Shaping a nanobody against a MafI family immunity protein

An isoleucine flanked by glutamates marks the site considered here, a largely helical surface on a MafI family immunity protein where hydrophobic and acidic side chains lie close together.

Target sequence: MIELEKRMQAVLDEISEYLAPDTEGNVRELLVHGEAGIALELLCTQLVEFDIAIPMKIKEQLAVFAEDMGMEVSELQELKAFTGVSRDGFY

Starting nanobody: QVQLQESGGGLVQPGGSLRLSCAASGSIDDIAVVGWYRQAPGKQREPVAISISETSPIYAEPVKGRFTISRDNAQNKVYLQMNSLKPEDTAVYYCWLFDRAARKQSWGQGTQVTVSS

The predicted pose of the binder on its target:
């Protein structure tokens, strides 16, 4: 579980600038207290609600986290993703 | 979407106590995550206490042993008991709810707590 938490922290670090500070704080607090499942739910919910596009590699990593925890997070299928260096477009 | 309204803030001397209440406009599901956050002047909003059903509450280190979060899902209320208050606890306190069934989070408008001689 500590390895999963480290990987989720790294994902948060990479997309931190796209998140509202309140959302990022909530997700990090849940994560560091062993609530990685709820943290993933909240993160994905907020990315969809605010229409935030993320790198495809990050979307794939979030899906792996859900699989590793045996979770179904329906928002994962709705996440907008992009490839390349810019989040302004979709591929 | 649940609307949240805080109450119970005010001016209190160091060492004093306050109890904050948060009224929700709709049902608080048993699996909902509820919490209290605070924002001091010039600082970012930070977590204070988080309650998840069926686990022990999570407290920020500066408030452990002094603050207690509780919830009354039947009354649609969340509480924060604050004891042994210190000047550094001065902040606007916000109620927060993540409705896991609806996949929505909500924030209250905040209540001011001022701890001063």
């Amino acid at each position: 579980m500590i390895e999963l938490e480290k990987r989720m922290q790294a994902v948060l670090d990479e997309i931190s600038e796209y998140l509202a500070p309140d959302t990022e704080g909530n997700v990090r607090e849940l994560l560091v207290h062993g609530e990685a499942g709820i943290a993933l739910e909240l993160l994905c919910t907020q990315l969809v609600e605010f229409d935030i596009a993320i790198p495809m590699k990050i979307k794939e990593q979030l899906a792996v986290f859900a699989e590793d925890m045996g979770m179904e997070v329906s928002e994962l299928q709705e996440l907008k993703a992009f490839t390349g260096v810019s989040r302004d477009g979709f591929y | 979407q649940v609307q949240l309204q805080e109450s119970g803030g005010g001016l209190v001397q160091p060492g004093g106590s306050l109890r904050l209440s948060c009224a929700a406009s709709g049902s608080i599901d048993d699996i909902a995550v509820v919490g209290w956050y605070r924002q001091a002047p010039g600082k970012q909003r930070e977590p204070v206490a988080i309650s998840i059903s069926e686990t022990s509450p999570i407290y920020a280190e500066p408030v452990k042993g002094r603050f207690t979060i509780s919830r009354d899902n039947a009354q649609n209320k969340v509480y924060l008991q604050m004891n042994s208050l210190k000047p550094e606890d001065t902040a606007v306190y916000y109620c927060w709810l993540f409705d896991r069934a609806a996949r929505k989070q909500s924030w209250g408008q905040g209540t001011q707590v001022t701890v001063s001689s």

All structures and effects on binding described here were computed, and none was measured in the laboratory. Residues are numbered sequentially along each chain, without an antibody numbering scheme.

In the starting model, target I38 lay against nanobody V33 in CDR1, I52 in CDR2, and F98 and R100 in CDR3. The nanobody's framework also took part, meeting target D22, N26 and E29. Each variant was made from, and compared with, the best design up to that point, called the parent sequence.

The first variant carried R100T in CDR3, and predicted affinity fell sharply. The arginine had rested against target I38 while forming a salt bridge with E41. Threonine is short and uncharged, so it probably could do neither job, and the variant could not be placed reliably on the target.

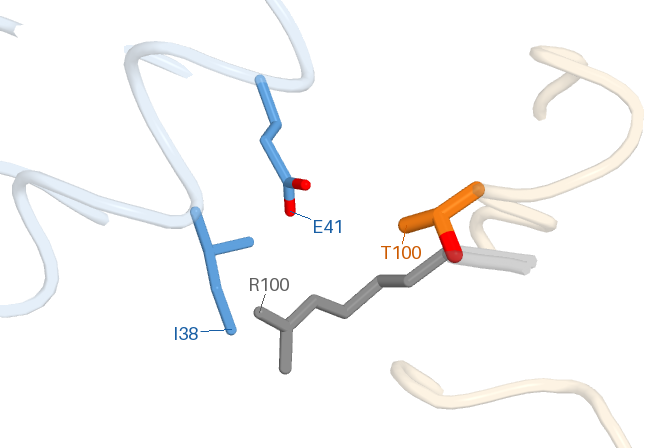
R100T beside target I38 and E41, with the old side chain in gray, the new one in orange and target residues in blue. The close-ups each come from a single predicted structure, whose polar contacts are dashed; a bond that most other predictions lack is treated as absent in the text.

With A32N in CDR1, the nanobody was predicted to bind worse. The alanine had made no consistent contact with the target, and the variant had no dependable binding geometry, so contacts do not explain the loss. A larger, polar side chain may have disturbed the loop next to nanobody V33.

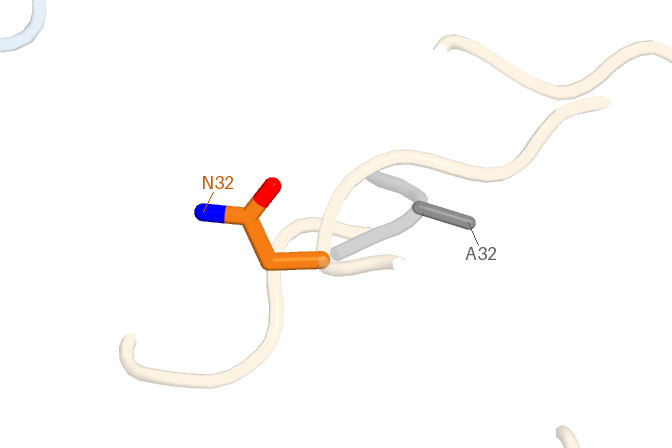
A32N, with no target residue near enough to be drawn.

R100L put a leucine in CDR3 and was strongly disfavored by the calculation. No convincing complex emerged. Leucine could in principle supply hydrophobic contact with target I38, but it cannot pair with E41. Together with the threonine result, this suggested that arginine's reach, its charge, or both were important.

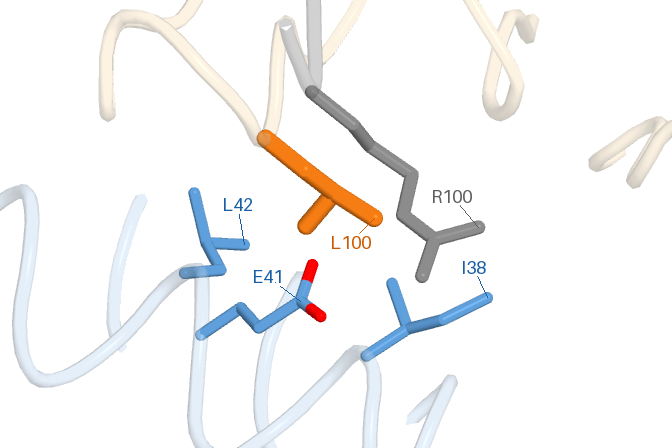
R100L laid onto the pose of the parent sequence, with target I38, E41 and L42.

Further along CDR3, R103Y left predicted affinity about the same, and the change was not kept. Arginine had formed a salt bridge with target E75. Tyrosine still lay against E75, and it also met target T45 and V48 and hydrogen-bonded to E78. Elsewhere, nanobody K104 gained a salt bridge to target E49, while nanobody R45 lost its bridge to target D22. The gains and losses apparently balanced.

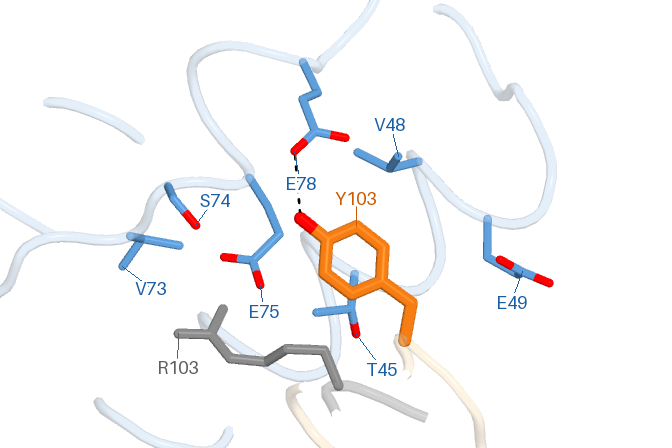
R103Y among target T45, V48, E49, E75 and E78.

Predicted affinity decreased with I52L in CDR2. The isoleucine had fitted against target E35 and I38, whereas the leucine variant had no well-defined position on the target. Because the two residues are equal in size and similarly hydrophobic, the likely cause was shape: isoleucine branches nearer the backbone.

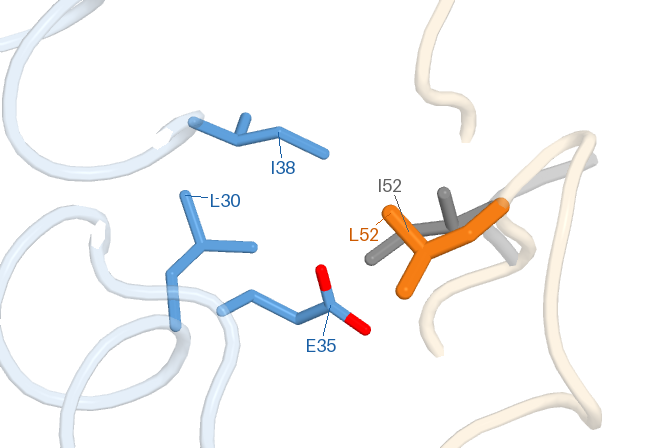
I52L with target L30, E35 and I38.

F98W enlarged an aromatic residue in CDR3, and the modelled interface deteriorated severely. Phenylalanine had nestled among target I38, E41 and L42 at the center of the site. The variant could not be positioned with confidence, perhaps because the bulkier indole did not suit that space.

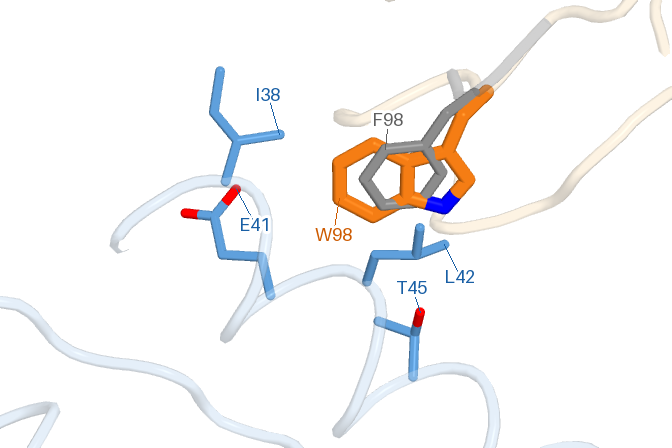
F98W with target I38, E41, L42 and T45.

F98Y, at the same position, was also disfavored by the calculation, though less heavily. The phenylalanine's packing again gave way to an uncertain arrangement. Tyrosine adds only a hydroxyl, but a polar group may be costly to bury beside target I38 and L42.

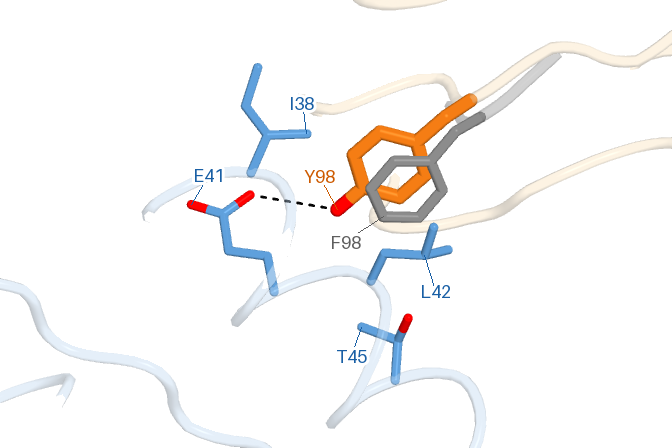
F98Y beside target I38, E41, L42 and T45.

The variant V33Q+T55S+F98L+R100K altered all three CDRs and was predicted to bind far worse. Nanobody V33, F98 and R100 had all touched target I38, while T55 had only grazed target E35. No reliable complex was obtained. Disruption of the cluster around I38 is a reasonable explanation, although the loss cannot be assigned to any one change.

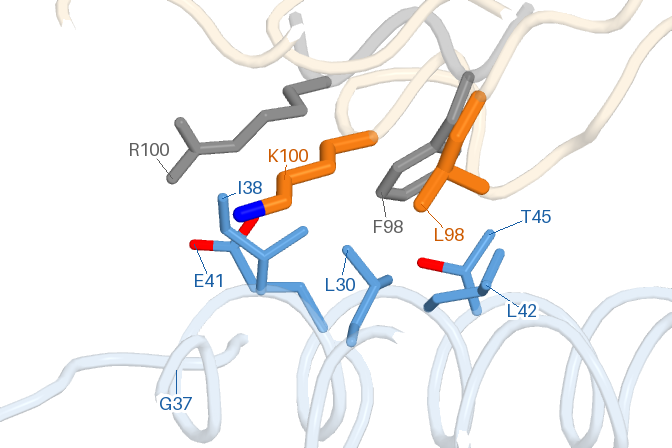
R100K and F98L laid onto the pose of the parent sequence, with target L30, I38, E41, L42 and T45.

When K104R was introduced into CDR3, predicted affinity fell. The lysine had made only glancing contact with target T45, and the arginine variant yielded no trustworthy placement. The contacts offer little explanation, but conserving the positive charge was evidently not enough.

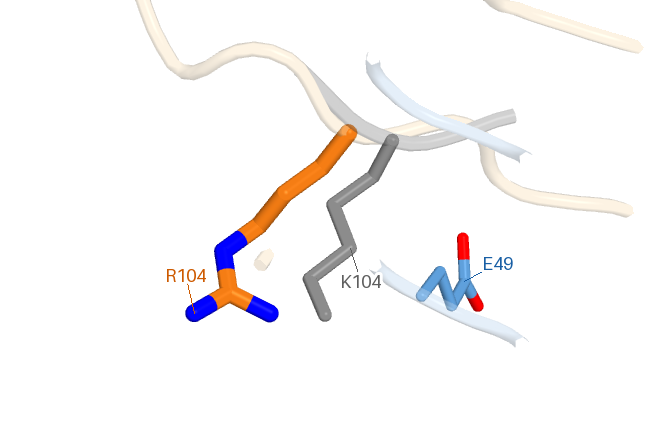
K104R near target E49.

Next came I31N+S56K+P57A+R103K, for which predicted affinity rose. In CDR2, S56 had lacked a steady partner, and the longer, positively charged lysine formed a salt bridge with target E35. In CDR3, K103 stayed against target E75 without the salt bridge that arginine had made. Positions 31 in CDR1 and 57 in CDR2 had no stable target contact before or after. Nanobody I58 gained packing against target L30, while I50 and W107 lost theirs against target E29 and D22, respectively. The new charge pair is a plausible source of the gain, but no variant isolated it. All four changes passed into the new parent sequence.

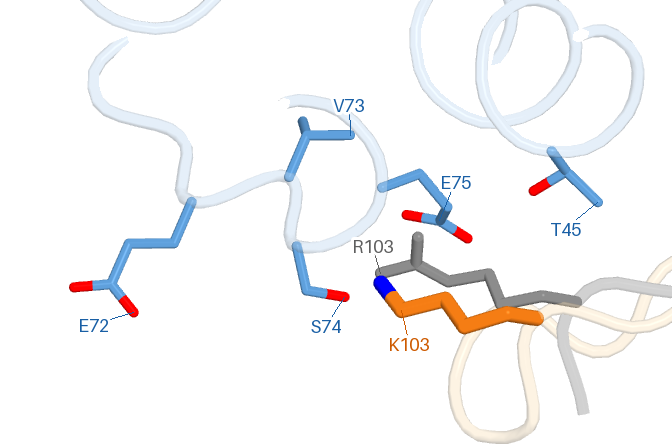
R103K with target T45, S74 and E75.

On this background, V33I+I52L+F98W+K103H was disfavored by the calculation. Nanobody positions 33, 52 and 100 each lost their packing against target I38. W98 still met target I38, E41 and L42, but not T45, which phenylalanine reached in the parent sequence. H103 added a hydrogen bond to target E75. A looser fit around I38 may have outweighed that bond.

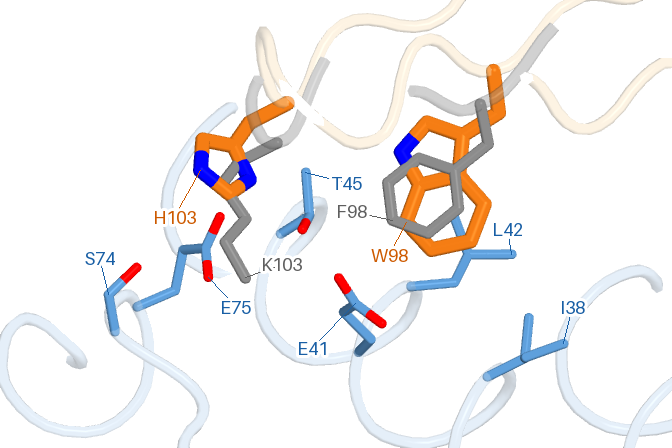
F98W and K103H with target I38, E41, L42, T45 and E75.

The single change K103N in CDR3 produced a large decrease in predicted affinity. Lysine had lain along target E75, and with asparagine the nanobody's placement became uncertain. Charge alone is an unlikely explanation, since neutral tyrosine had earlier roughly matched arginine here. More probably, the position needed a side chain large enough to reach and cover the surface around E75.

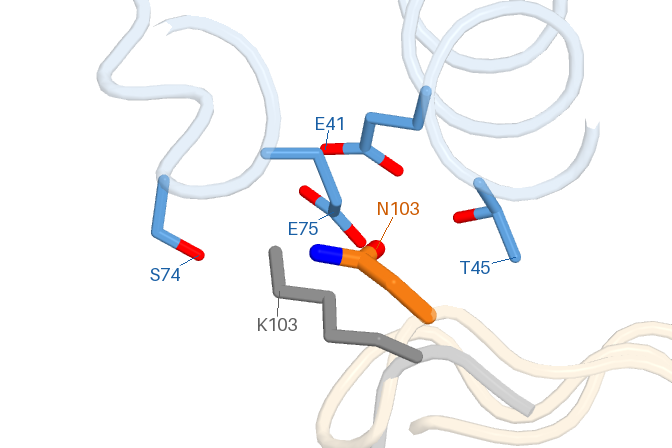
K103N laid onto the pose of the parent sequence, with target E41, T45, S74 and E75.

With I50V+I52V+Y59L+F98Y, the modelled interface deteriorated. In CDR2, V50 lost a faint contact with target L30, V52 kept target E35 but no longer reached I38, and L59 only brushed target H33. In CDR3, Y98 retained target I38 and L42 but lost E41 and T45. Nanobody K103 gained a hydrogen bond to target S74, which apparently could not offset the thinner packing.

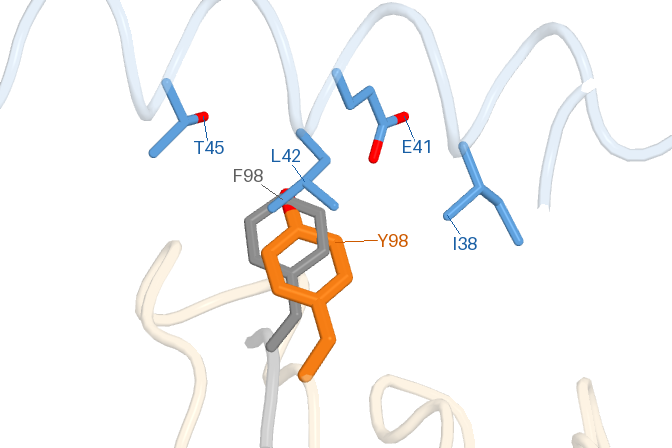
F98Y with target I38, E41, L42 and T45.

I58V+Y59W+F98I+K103V combined changes in CDR2 and CDR3, and predicted affinity fell steeply. In the parent sequence, I58 had covered target L30 and H33, Y59 had skimmed target E29 and H33, F98 had occupied the central patch, and K103 had reached target E75. The variant gave no credible complex. The smaller side chains may have removed too much packing, though their effects cannot be separated from that of the added tryptophan.

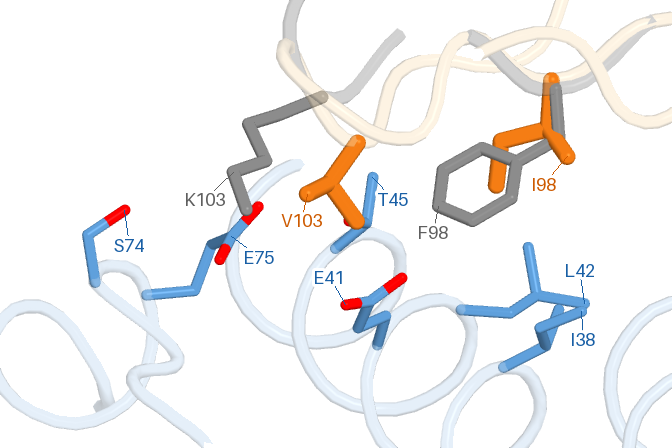
F98I and K103V laid onto the pose of the parent sequence, with target I38, E41, L42, T45 and E75.

Q105V in CDR3 increased predicted affinity and was carried forward. Glutamine had hydrogen-bonded to target Q46, and valine packed against that residue instead. Nanobody Y37 lost its hydrogen bond to target N26 but gained contact with D22, nanobody I50 returned to target E29, and nanobody Q44 left target P21. An exposed hydrogen bond competes with water, so a compact nonpolar contact may have been worth more here.

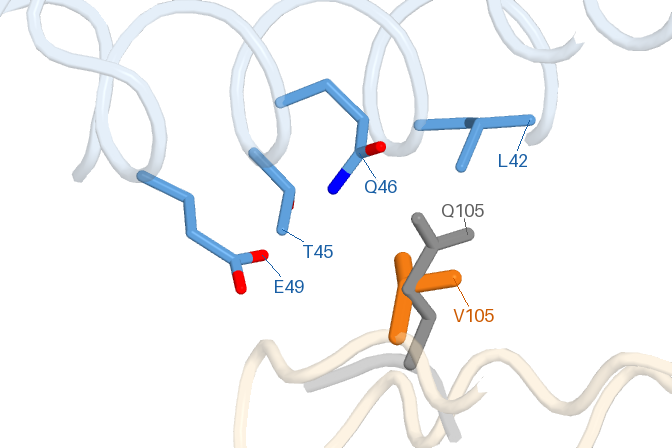
Q105V with target L42, T45, Q46 and E49.

W96Q, at the base of CDR3, was favored by the calculation and joined the parent sequence. Tryptophan had pressed against target N26, which glutamine scarcely reached. Nanobody Y37 recovered its hydrogen bond to N26 and nanobody Q44 its contact with target P21, although some packing against target D22 and E29 was lost. Removing the bulky ring may have let the framework settle more comfortably against this helix.

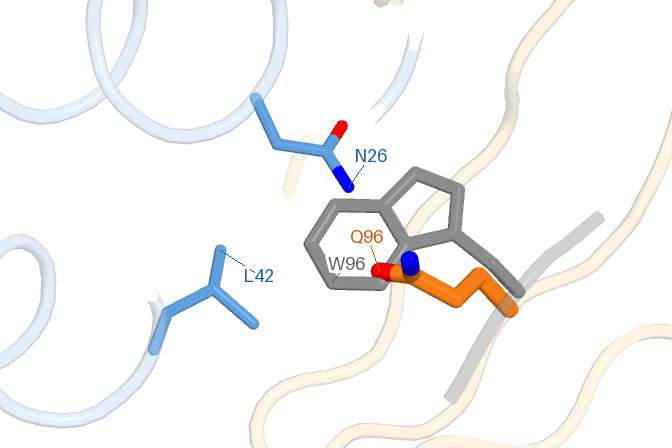
W96Q with target N26 and L42.

V34L in CDR1 made no appreciable difference to predicted affinity and was not adopted. Neither side chain engaged the target consistently, which fits a position facing away from the interface.

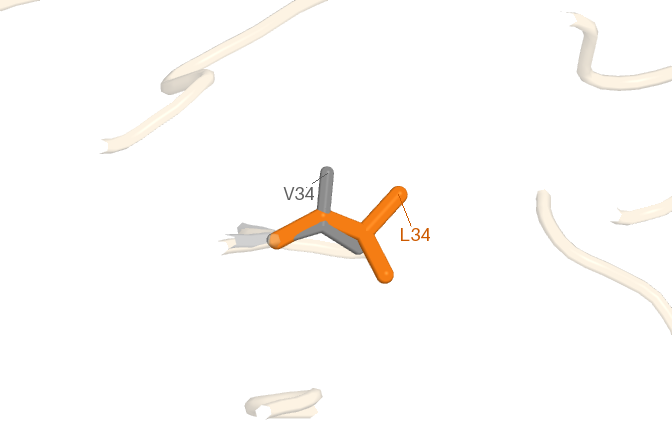
V34L, with no target residue close enough to be shown.

The best design overall was I31N+S56K+P57A+W96Q+R103K+Q105V. It was predicted to bind far better than the starting nanobody, although confidence in its modelled interface was only moderate.

Final sequence: QVQLQESGGGLVQPGGSLRLSCAASGSIDDNAVVGWYRQAPGKQREPVAISISETKAIYAEPVKGRFTISRDNAQNKVYLQMNSLKPEDTAVYYCQLFDRAAKKVSWGQGTQVTVSS

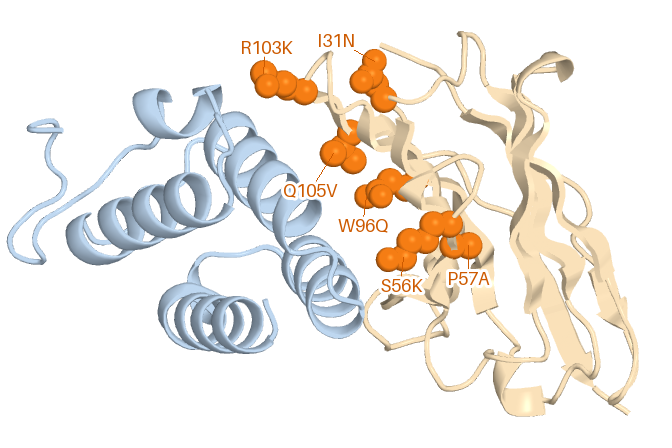
The whole final complex, with the target in pale blue, the nanobody in pale orange and side chains that differ from the start as orange spheres.

The predictions favor a binder that fits closely around target I38, using valine at 33, isoleucine at 52, phenylalanine at 98 and an arginine at 100 that also pairs with target E41. Around this center, the preferred design places I50 and I58 against target L30, and the positive side chains of R45 and K56 opposite target D22 and E35. The calculation also favors a long side chain at 103 to reach target E75, valine at 105 against target Q46, and glutamine over tryptophan at 96. It argues against shorter, uncharged residues at 100 and 103, against A32N and K104R despite their minimal starting contacts, and against even conservative replacements at 52 and 98.